Mutating a minibinder against an NADPH-dependent FMN reductase-like domain-containing protein

Target sequence: MNVLLFNGCSDTRPETTGRKLSAYLYQQLTDKGYTVTQVNVSDAHIPFFELRQPNPPAEVEAMVDAFMRSDLQIWLTPLYHGGMTGAMKNCLDWLELTARNEKPYLTDKVVGLVCWADGGQAMQGINAMDAVAKALRAWVIPYTVPLVKGQLYTDAHRRELSVEHTRKLDRLIALLGNARQSFALIS

Starting binder, 91 residues: GDDEAALLLSLYEAAARSHPSLSSSLSSAYRVESGDDDSEAGDVVLARAQKALLSLYNNRSPDDEISDEFIDFYEAIGNKLARRIDERRRR

Folding the sequences together gives this model.
């Protein structure tokens, strides 16, 4: 069972919220026996999307392959101007390369959504990602995780995620796995 | 307990009223979830109900709120199915 962690945070620093949330999810998914692929838009070196690109760069091909091999995905983004980061959206546009596949785009993929903001507006990013995931023919699970950045940690040094927030992430993982299990039984 | 059983029944009934085309599938899933059926056929019934709820969610208007009861109901079906599969593997 393959899970893609797709971190849309553009910041290259290792101590970013996107990388800390990804590291927690990576560990929890690995402990449950999932094979986990991490894609960070900040270091994936994905060029600006070109519609007619007969020879896409190797970095693009590797990222698209990671999306196609996944059964499950978790999308993570900070809130940037009402939505996901521009770098994240650019990565998703490259899925156009799969338009002529037997299962194009994200057909039958199951996706969980995580967004954080400085204030209480993270649902704007959740809704923006939801629209894109559904346009790409994915199934978004009903439980989504909007977060307030300043409330994520147990202390000011940002060493550990609070138990309140790890419970939300654990619930997201469980519901993601339950949906995939149901699809496997029906197919 | 009895409170859980009453909540579960009311959620299935509300879902069936709101979506009459799902009524038969939800009724079958309720009987599997509330009874002693531990068969693989029962697993498929629960899986189809969960996929139907997922489809309902994914076809909703973006402006529609989703209730905590809907999320809890979706979770309950998924957890029941996971437990059934795990218990069968241990036999």
């Amino acid at each position: 069972m393959n899970v893609l962690l797709f971190n849309g945070c553009s910041d290259t620093r290792p101590e970013t919220t996107g990388r800390k949330l990804s590291a927690y999810l990576y560990q929890q998914l690995t402990d449950k026996g999932y094979t986990v692929t991490q894609v960070n838009v900040s270091d994936a070196h994905i060029p600006f999307f070109e519609l007619r690109q007969p020879n896409p760069p190797a970095e693009v091909e590797a990222m698209v392959d990671a999306f196609m091999r996944s059964d499950l995905q978790i999308w993570l983004t900070p809130l940037y101007h009402g939505g996901m980061t521009g770098a994240m959206k650019n990565c998703l546009d490259w899925l156009e390369l799969t338009a002529r596949n037997e299962k194009p785009y994200l057909t039958d993929k199951v996706v969980g959504l995580v967004c954080w903001a400085d204030g209480g507006q993270a649902m704007q990013g959740i809704n923006a990602m939801d629209a894109v995931a559904k346009a790409l023919r994915a199934w978004v699970i009903p439980y989504t995780v909007p977060l307030v950045k300043g409330q994520l940690y147990t202390d000011a040094h940002r060493r550990e995620l609070s138990v309140e927030h790890t419970r939300k992430l654990d619930r997201l993982i469980a519901l993601l796995g339950n949906a995939r299990q149901s699809f496997a039984l029906i197919s | 307990g009895d409170d859980e059983a009453a909540l579960l029944l009311s959620l299935y009934e509300a879902a069936a009223r709101s979506h009459p085309s799902l009524s038969s599938s939800l009724s079958s899933a309720y009987r599997v979830e509330s009874g002693d059926d531990d068969s693989e056929a029962g697993d498929v019934v629960l899986a189809r109900a969960q996929k139907a709820l997922l489809s309902l969610y994914n076809n909703r208007s973006p402006d529609d709120e989703i209730s905590d009861e809907f999320i809890d109901f979706y979770e309950a079906i998924g957890n029941k199915l996971a437990r059934r599969i795990d218990e069968r593997r241990r036999r």

All structures here, and all verdicts on whether binding rises, falls or holds, are computed rather than measured.

The first mutant of the starting binder, our template, is Ser55→Ala + Phe70→Met + Glu75→Arg. Ser55, in helix 3, rests on the target's Trp139. In helix 4, Phe70 meets target Pro142, while Glu75 lies against target Leu175 and forms a salt bridge with Arg171. With these mutations, predicted binding drops sharply. No reliable pose emerges. Arginine facing Arg171 may be repelled, but the three effects cannot be separated.

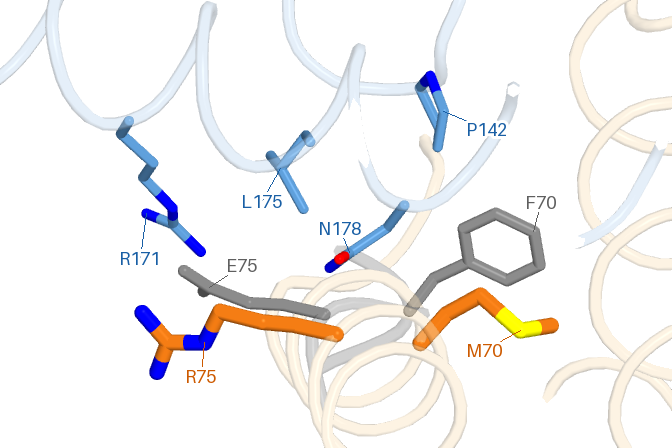
Glu75→Arg and Phe70→Met near Pro142, Arg171 and Leu175, with old side chains gray, new ones orange and target residues blue. Here and below, any dashes link polar atoms that lie close in one sampled model; some don't hold up in repeat predictions, and the text doesn't count them.

Asp43→Ser changes a helix 3 residue that only grazes the target's Leu185. For predicted binding, the mutation is inconsequential, and the template stays. Serine grazes Leu185 too, so the charge at this peripheral site probably matters little.

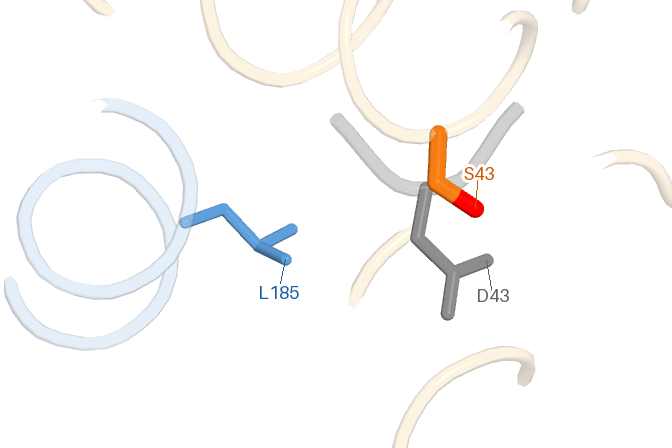
Asp43→Ser beside target Leu185.

Asp43→Met + Ala47→Val + Glu75→Ser alters that same peripheral site, the helix 3 alanine lying against target Ser182 and Leu185, and the partner of target Arg171. The mutant's affinity is estimated to be far below the template's. Its placement is uncertain. Branched valine might crowd the alanine's spot, though nothing isolates that effect.

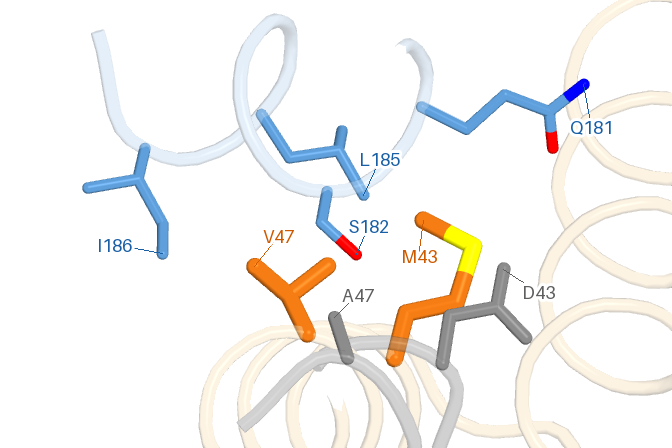
Ala47→Val and Asp43→Met near target Gln181, Ser182, Leu185 and Ile186.

In Asp43→Gln + Arg48→Gln + Glu75→Lys, the first two residues, both in helix 3, just brush target Leu185 and Ile186 respectively, while Glu75 pairs with target Arg171. The modelled grip is much looser than before. Both glutamines remain marginal. Lys75 keeps Leu175 and hydrogen-bonds through its backbone to target Asn178, but leaves Arg171, and the binder's Phe70 comes off Pro142. A positive charge near Arg171 is a plausible, unproven cause.

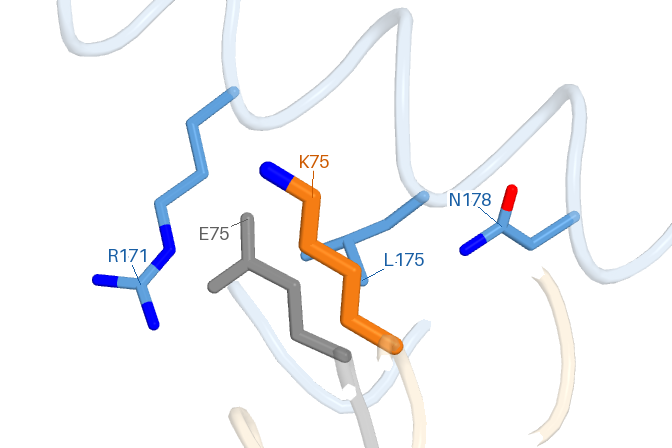
Glu75→Lys with target Arg171, Leu175 and Asn178.

Asn58→Tyr replaces a helix 3 residue that nestles against the target's Lys134, Trp139 and Val140 and hydrogen-bonds to the Val140 backbone. Carrying it, the modelled complex appears far less stable than the template's. Tyrosine makes hydrogen bonds with Lys134 but abandons Val140, and the binder's Lys51 loses Trp139. The compact amide likely fits the target's loop backbone in a way the ring cannot.

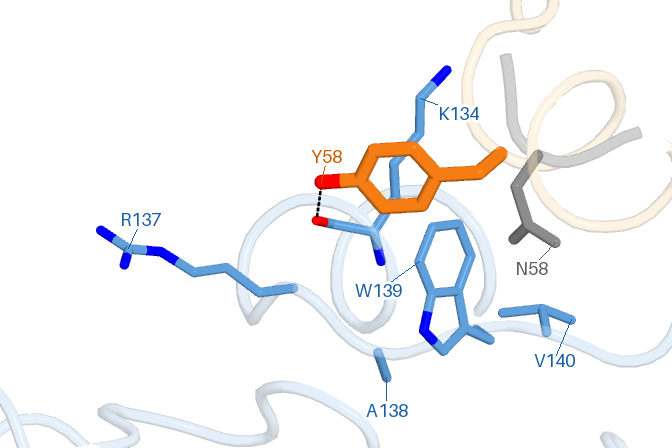
Asn58→Tyr beside target Lys134, Trp139 and Val140.

Ser55→Gly + Tyr74→Ile + Glu75→Asp shortens the residues meeting target Trp139, Pro142 and Leu175, and Arg171; Tyr74 is the helix 4 ring spanning Pro142 and Leu175. With these mutations, predicted binding goes down. Gly55 and Ile74 hardly reach Trp139 and Pro142, and Asp75 hydrogen-bonds to target Asn178 instead of pairing with Arg171. The binder's Phe70 also leaves Pro142, so thinner packing may explain the decline.

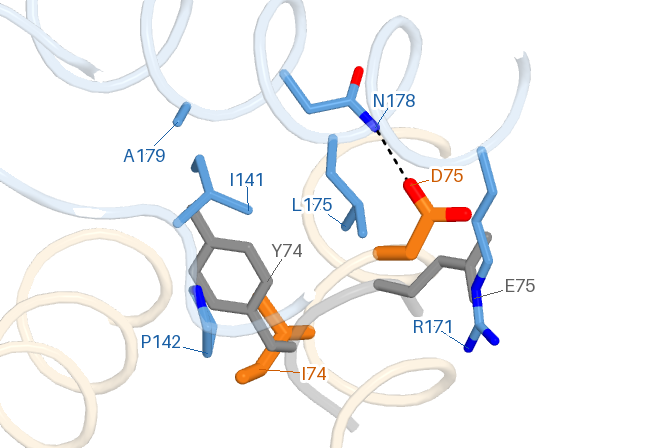
Glu75→Asp and Tyr74→Ile near target Pro142, Arg171, Leu175 and Asn178.

Gln50→Tyr + Gly78→Ser + Asn79→Asp spans both helices. Gln50, in helix 3, hydrogen-bonds to target Ser182. In helix 4, Gly78 skims target Asn178 and Asn79 hydrogen-bonds to it. For predicted binding, the combination is beneficial, and it becomes the template. Tyr50 covers target Ala179, Ser182 and Phe183, Ser78 hydrogen-bonds to Asn178, and Asp79 forms a salt bridge with Arg171 as the binder's Asp72 gives one up. The binder's Tyr57 also reaches target Lys134. Broader nonpolar cover and well-matched polar partners may both help, but no mutation can be credited alone.

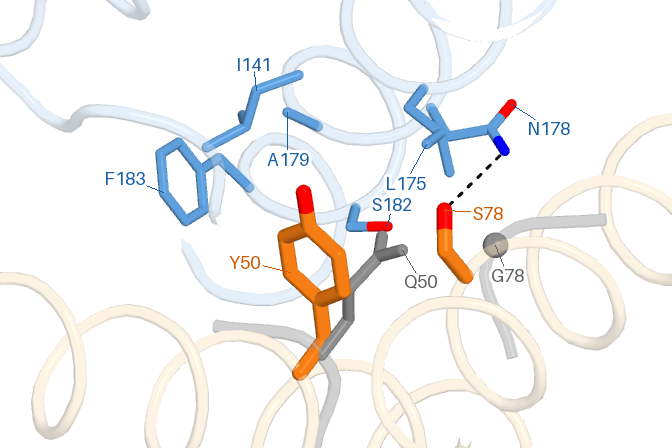
Gln50→Tyr and Gly78→Ser with target Asn178, Ala179, Ser182 and Phe183.

Ala47→Ser + Asn58→Thr + Asp79→Gly changes residues that meet the target's Leu185, Val140 backbone and Arg171, respectively. Affinity is estimated to be much lower than the template's. No dependable pose results. Threonine may be too short for the bond to Val140, and glycine can neither form a salt bridge nor steady a helix, so there are several suspects.

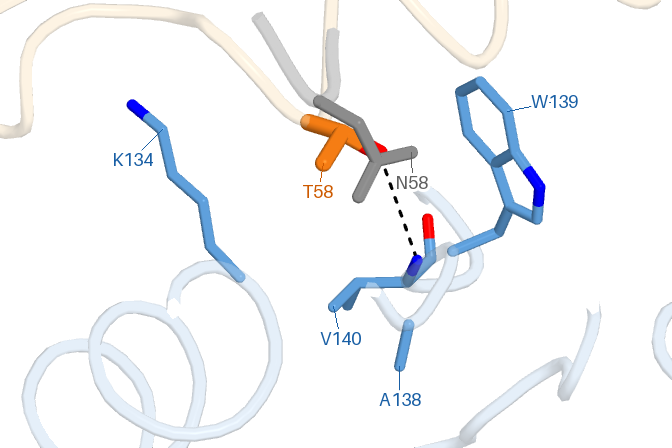
Asn58→Thr near target Lys134, Trp139 and Val140.

In Tyr57→Ile + Tyr74→Leu + Leu81→Tyr, the old Tyr57 of helix 3 lies across target Lys134, Val140 and Pro142. Tyr74 also meets Pro142, and Leu81, in helix 4, rests on target Ser182 and Leu185. The predicted grip is far looser than before, and the model cannot place the binder with confidence. Aromatic rings stack well on proline, so removing two could be costly, as could the extra bulk at position 81.

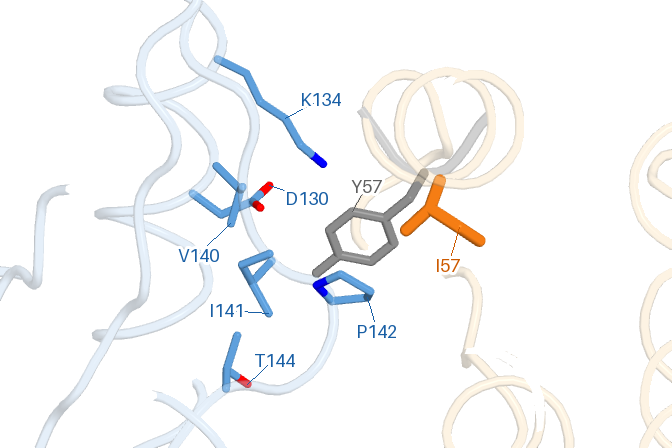
Tyr57→Ile near target Lys134, Val140 and Pro142.

Glu75→Leu removes an acid that pairs with target Arg171 and leans on Leu175. Carrying it, the modelled complex appears as stable as the template's, and the template is kept. Leucine retains only Leu175. The salt bridge thus seems dispensable here, perhaps because the binder's Asp79 can serve Arg171 or because nonpolar packing compensates. Its loss alone need not explain the earlier declines.

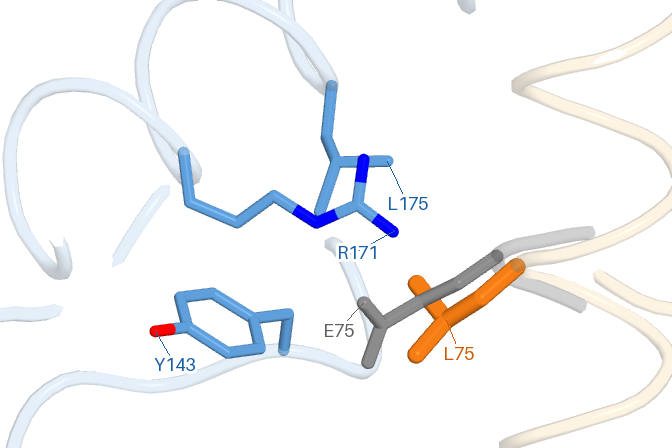
Glu75→Leu with target Tyr143, Arg171 and Leu175.

Ser55→Glu lengthens and charges the side chain resting on the target's Trp139. With this mutation, predicted binding stays put, as does the template. Glutamate still lies against Trp139, which suggests a site open enough to leave the charge in water.

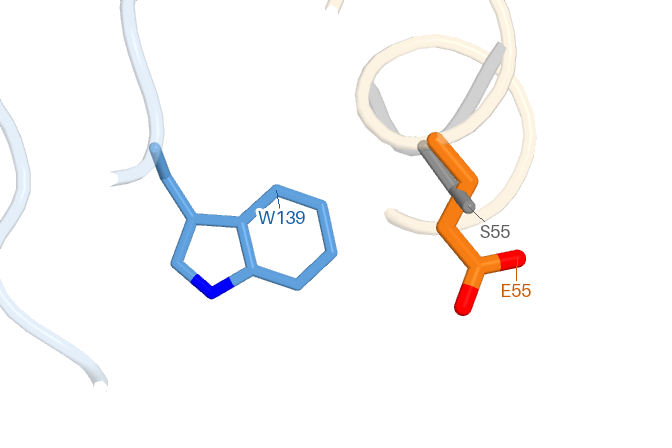
Ser55→Glu beside target Trp139.

Asp79→Lys reverses the charge of a residue salt-bridged to the target's Arg171. For predicted binding, the mutation is very harmful. Lysine merely skims target Asn178, and the binder's Tyr57 loses its packing against Lys134. The binder's Asp72 regains its bridge to Arg171, without rescuing the mutant. Replacing attraction with repulsion near that arginine is the likely cause.

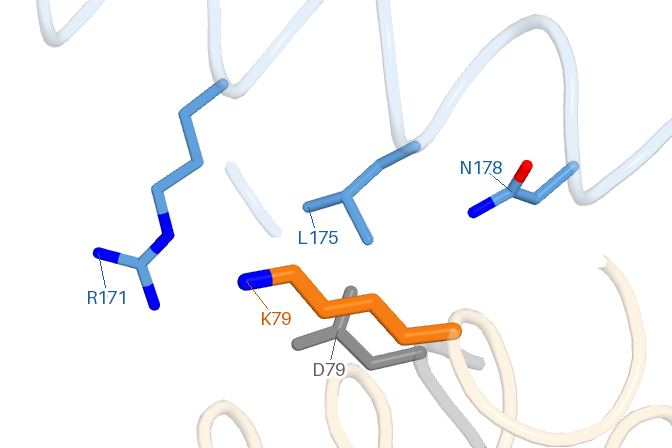
Asp79→Lys with target Arg171, Leu175 and Asn178.

Lys51→Leu + Tyr57→Phe + Tyr74→Val alters the helix 3 lysine stretched along target Trp139, Phe183 and Ile186, and both tyrosines on target Pro142. The mutant's affinity is estimated to be lower than the template's. Leu51 trades Trp139 for Ser182, Phe57 keeps Val140 and Pro142, and Val74 makes no lasting contact. The binder's Tyr50 and Leu54 both lose target Phe183. The shorter side chains at 51 and 74 may leave nonpolar surface uncovered.

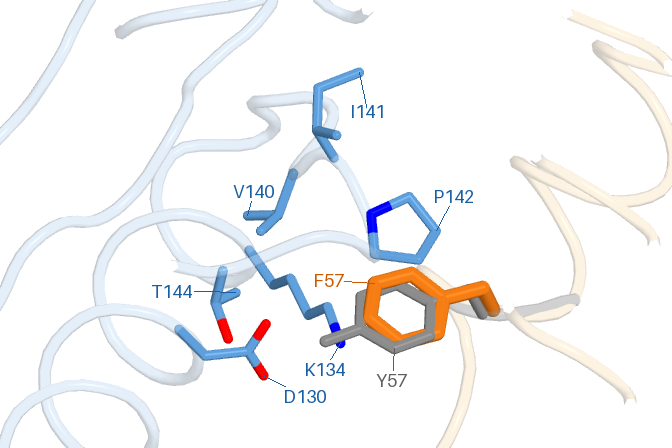
Tyr57→Phe near target Lys134, Val140 and Pro142.

Tyr57→Phe alone removes just the hydroxyl from the ring lying on target Lys134, Val140 and Pro142. The predicted grip is tighter than before, and this mutant becomes the template. Phenylalanine keeps those contacts and the hydrogen bond from its own backbone to Lys134. The binder's Tyr74 gains target Ile141, while Leu81 loses Leu185. The contacts hardly explain the gain, though an unpaired hydroxyl may have been costly to bury. The preceding decline therefore probably stems from position 51, 74 or both.

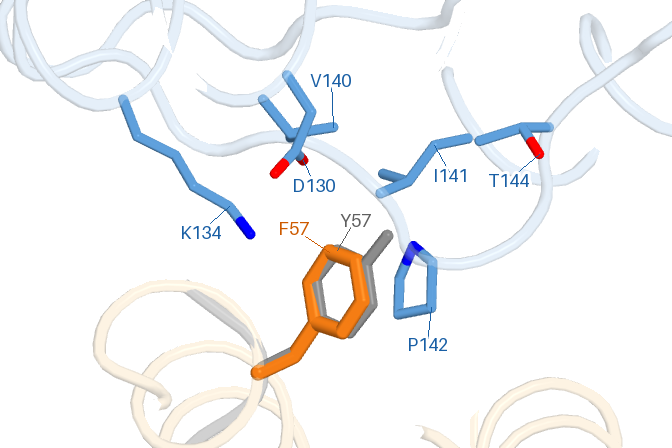
Tyr57→Phe with target Lys134, Val140, Ile141 and Pro142.

Asn58→Leu swaps the amide bonded to the target's Val140 backbone for a nonpolar group of similar size. Carrying it, the modelled complex appears much less stable than the template's. No trustworthy pose is found. As with tyrosine, losing that hydrogen bond is the likely cost, and similar bulk seems no substitute.

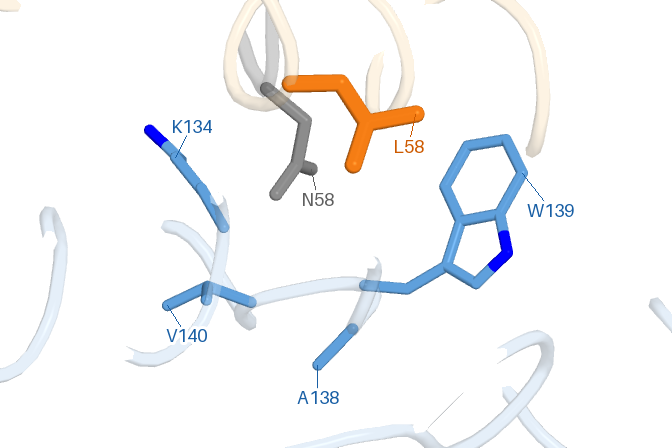
Asn58→Leu near target Lys134, Trp139 and Val140.

Ala82→Asn enlarges a helix 4 residue sitting against the target's Asn178. With this mutation, predicted binding falls steeply. Asn82 keeps Asn178 and, like the binder's Arg89, gains a hydrogen bond to target Gln181. However, the binder's Phe70 and Ile71 leave Pro142, and Glu75 leaves Tyr143. The larger side chain may shift helix 4, buying polar bonds at one end at the expense of packing at the other.

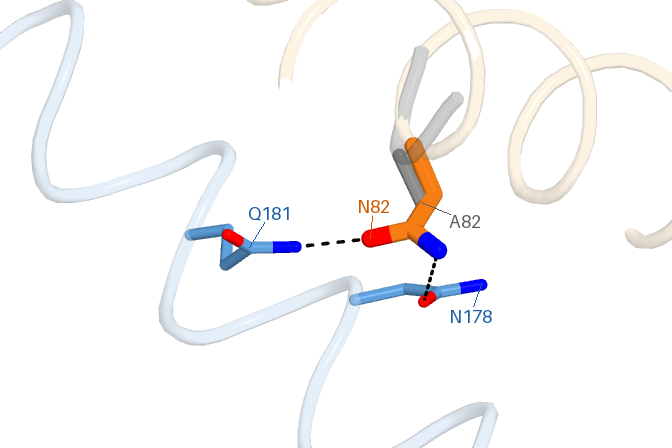
Ala82→Asn with target Asn178 and Gln181.

Val44→Leu + Asn58→Leu + Ala82→Asn changes a helix 3 valine at the fringe of target Leu185 and Ile186, along with the residues meeting target Val140 and Asn178. For predicted binding, the combination is severely harmful, and the pose is unresolved. The mutations at 58 and 82 are each damaging alone, so little can be learned about Leu44.

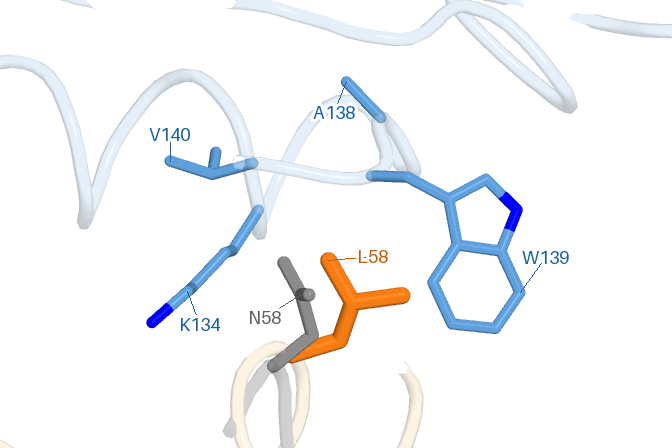
Asn58→Leu, overlaid on the template's pose, near target Lys134, Trp139 and Val140.

The best design carries Gln50→Tyr + Tyr57→Phe + Gly78→Ser + Asn79→Asp. It is predicted to bind far better than the starting binder, with a confidently modelled interface.

Final binder: GDDEAALLLSLYEAAARSHPSLSSSLSSAYRVESGDDDSEAGDVVLARAYKALLSLFNNRSPDDEISDEFIDFYEAISDKLARRIDERRRR

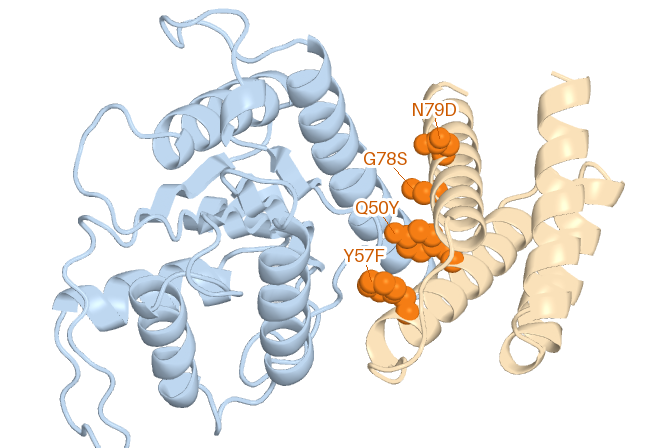
The whole final complex, with the target pale blue, the binder pale orange and side chains that differ from the start as orange spheres.

The predictions favor a binder whose helices 3 and 4 cover the target's Trp139 to Tyr143 loop and the helical face from Arg171 to Ile186. The clearest preferences, each supported by single mutations, are asparagine at binder position 58 for the Val140 backbone, phenylalanine over tyrosine at 57, aspartate over lysine at 79 facing Arg171, and small alanine over asparagine at 82. With less direct support, they favor tyrosine at 50 against Phe183, serine at 78 for Asn178, long Lys51 and nonpolar Leu54 on Trp139 and Phe183, and rings at 70 and 74 around Pro142.

There appears to be latitude elsewhere, since binder position 43 tolerates serine, 55 glutamate and 75 leucine. The predictions argue against replacing Asn58, putting positive charge near the target's Arg171, trimming the rings on Pro142, and adding hydrogen bonds at the price of existing packing.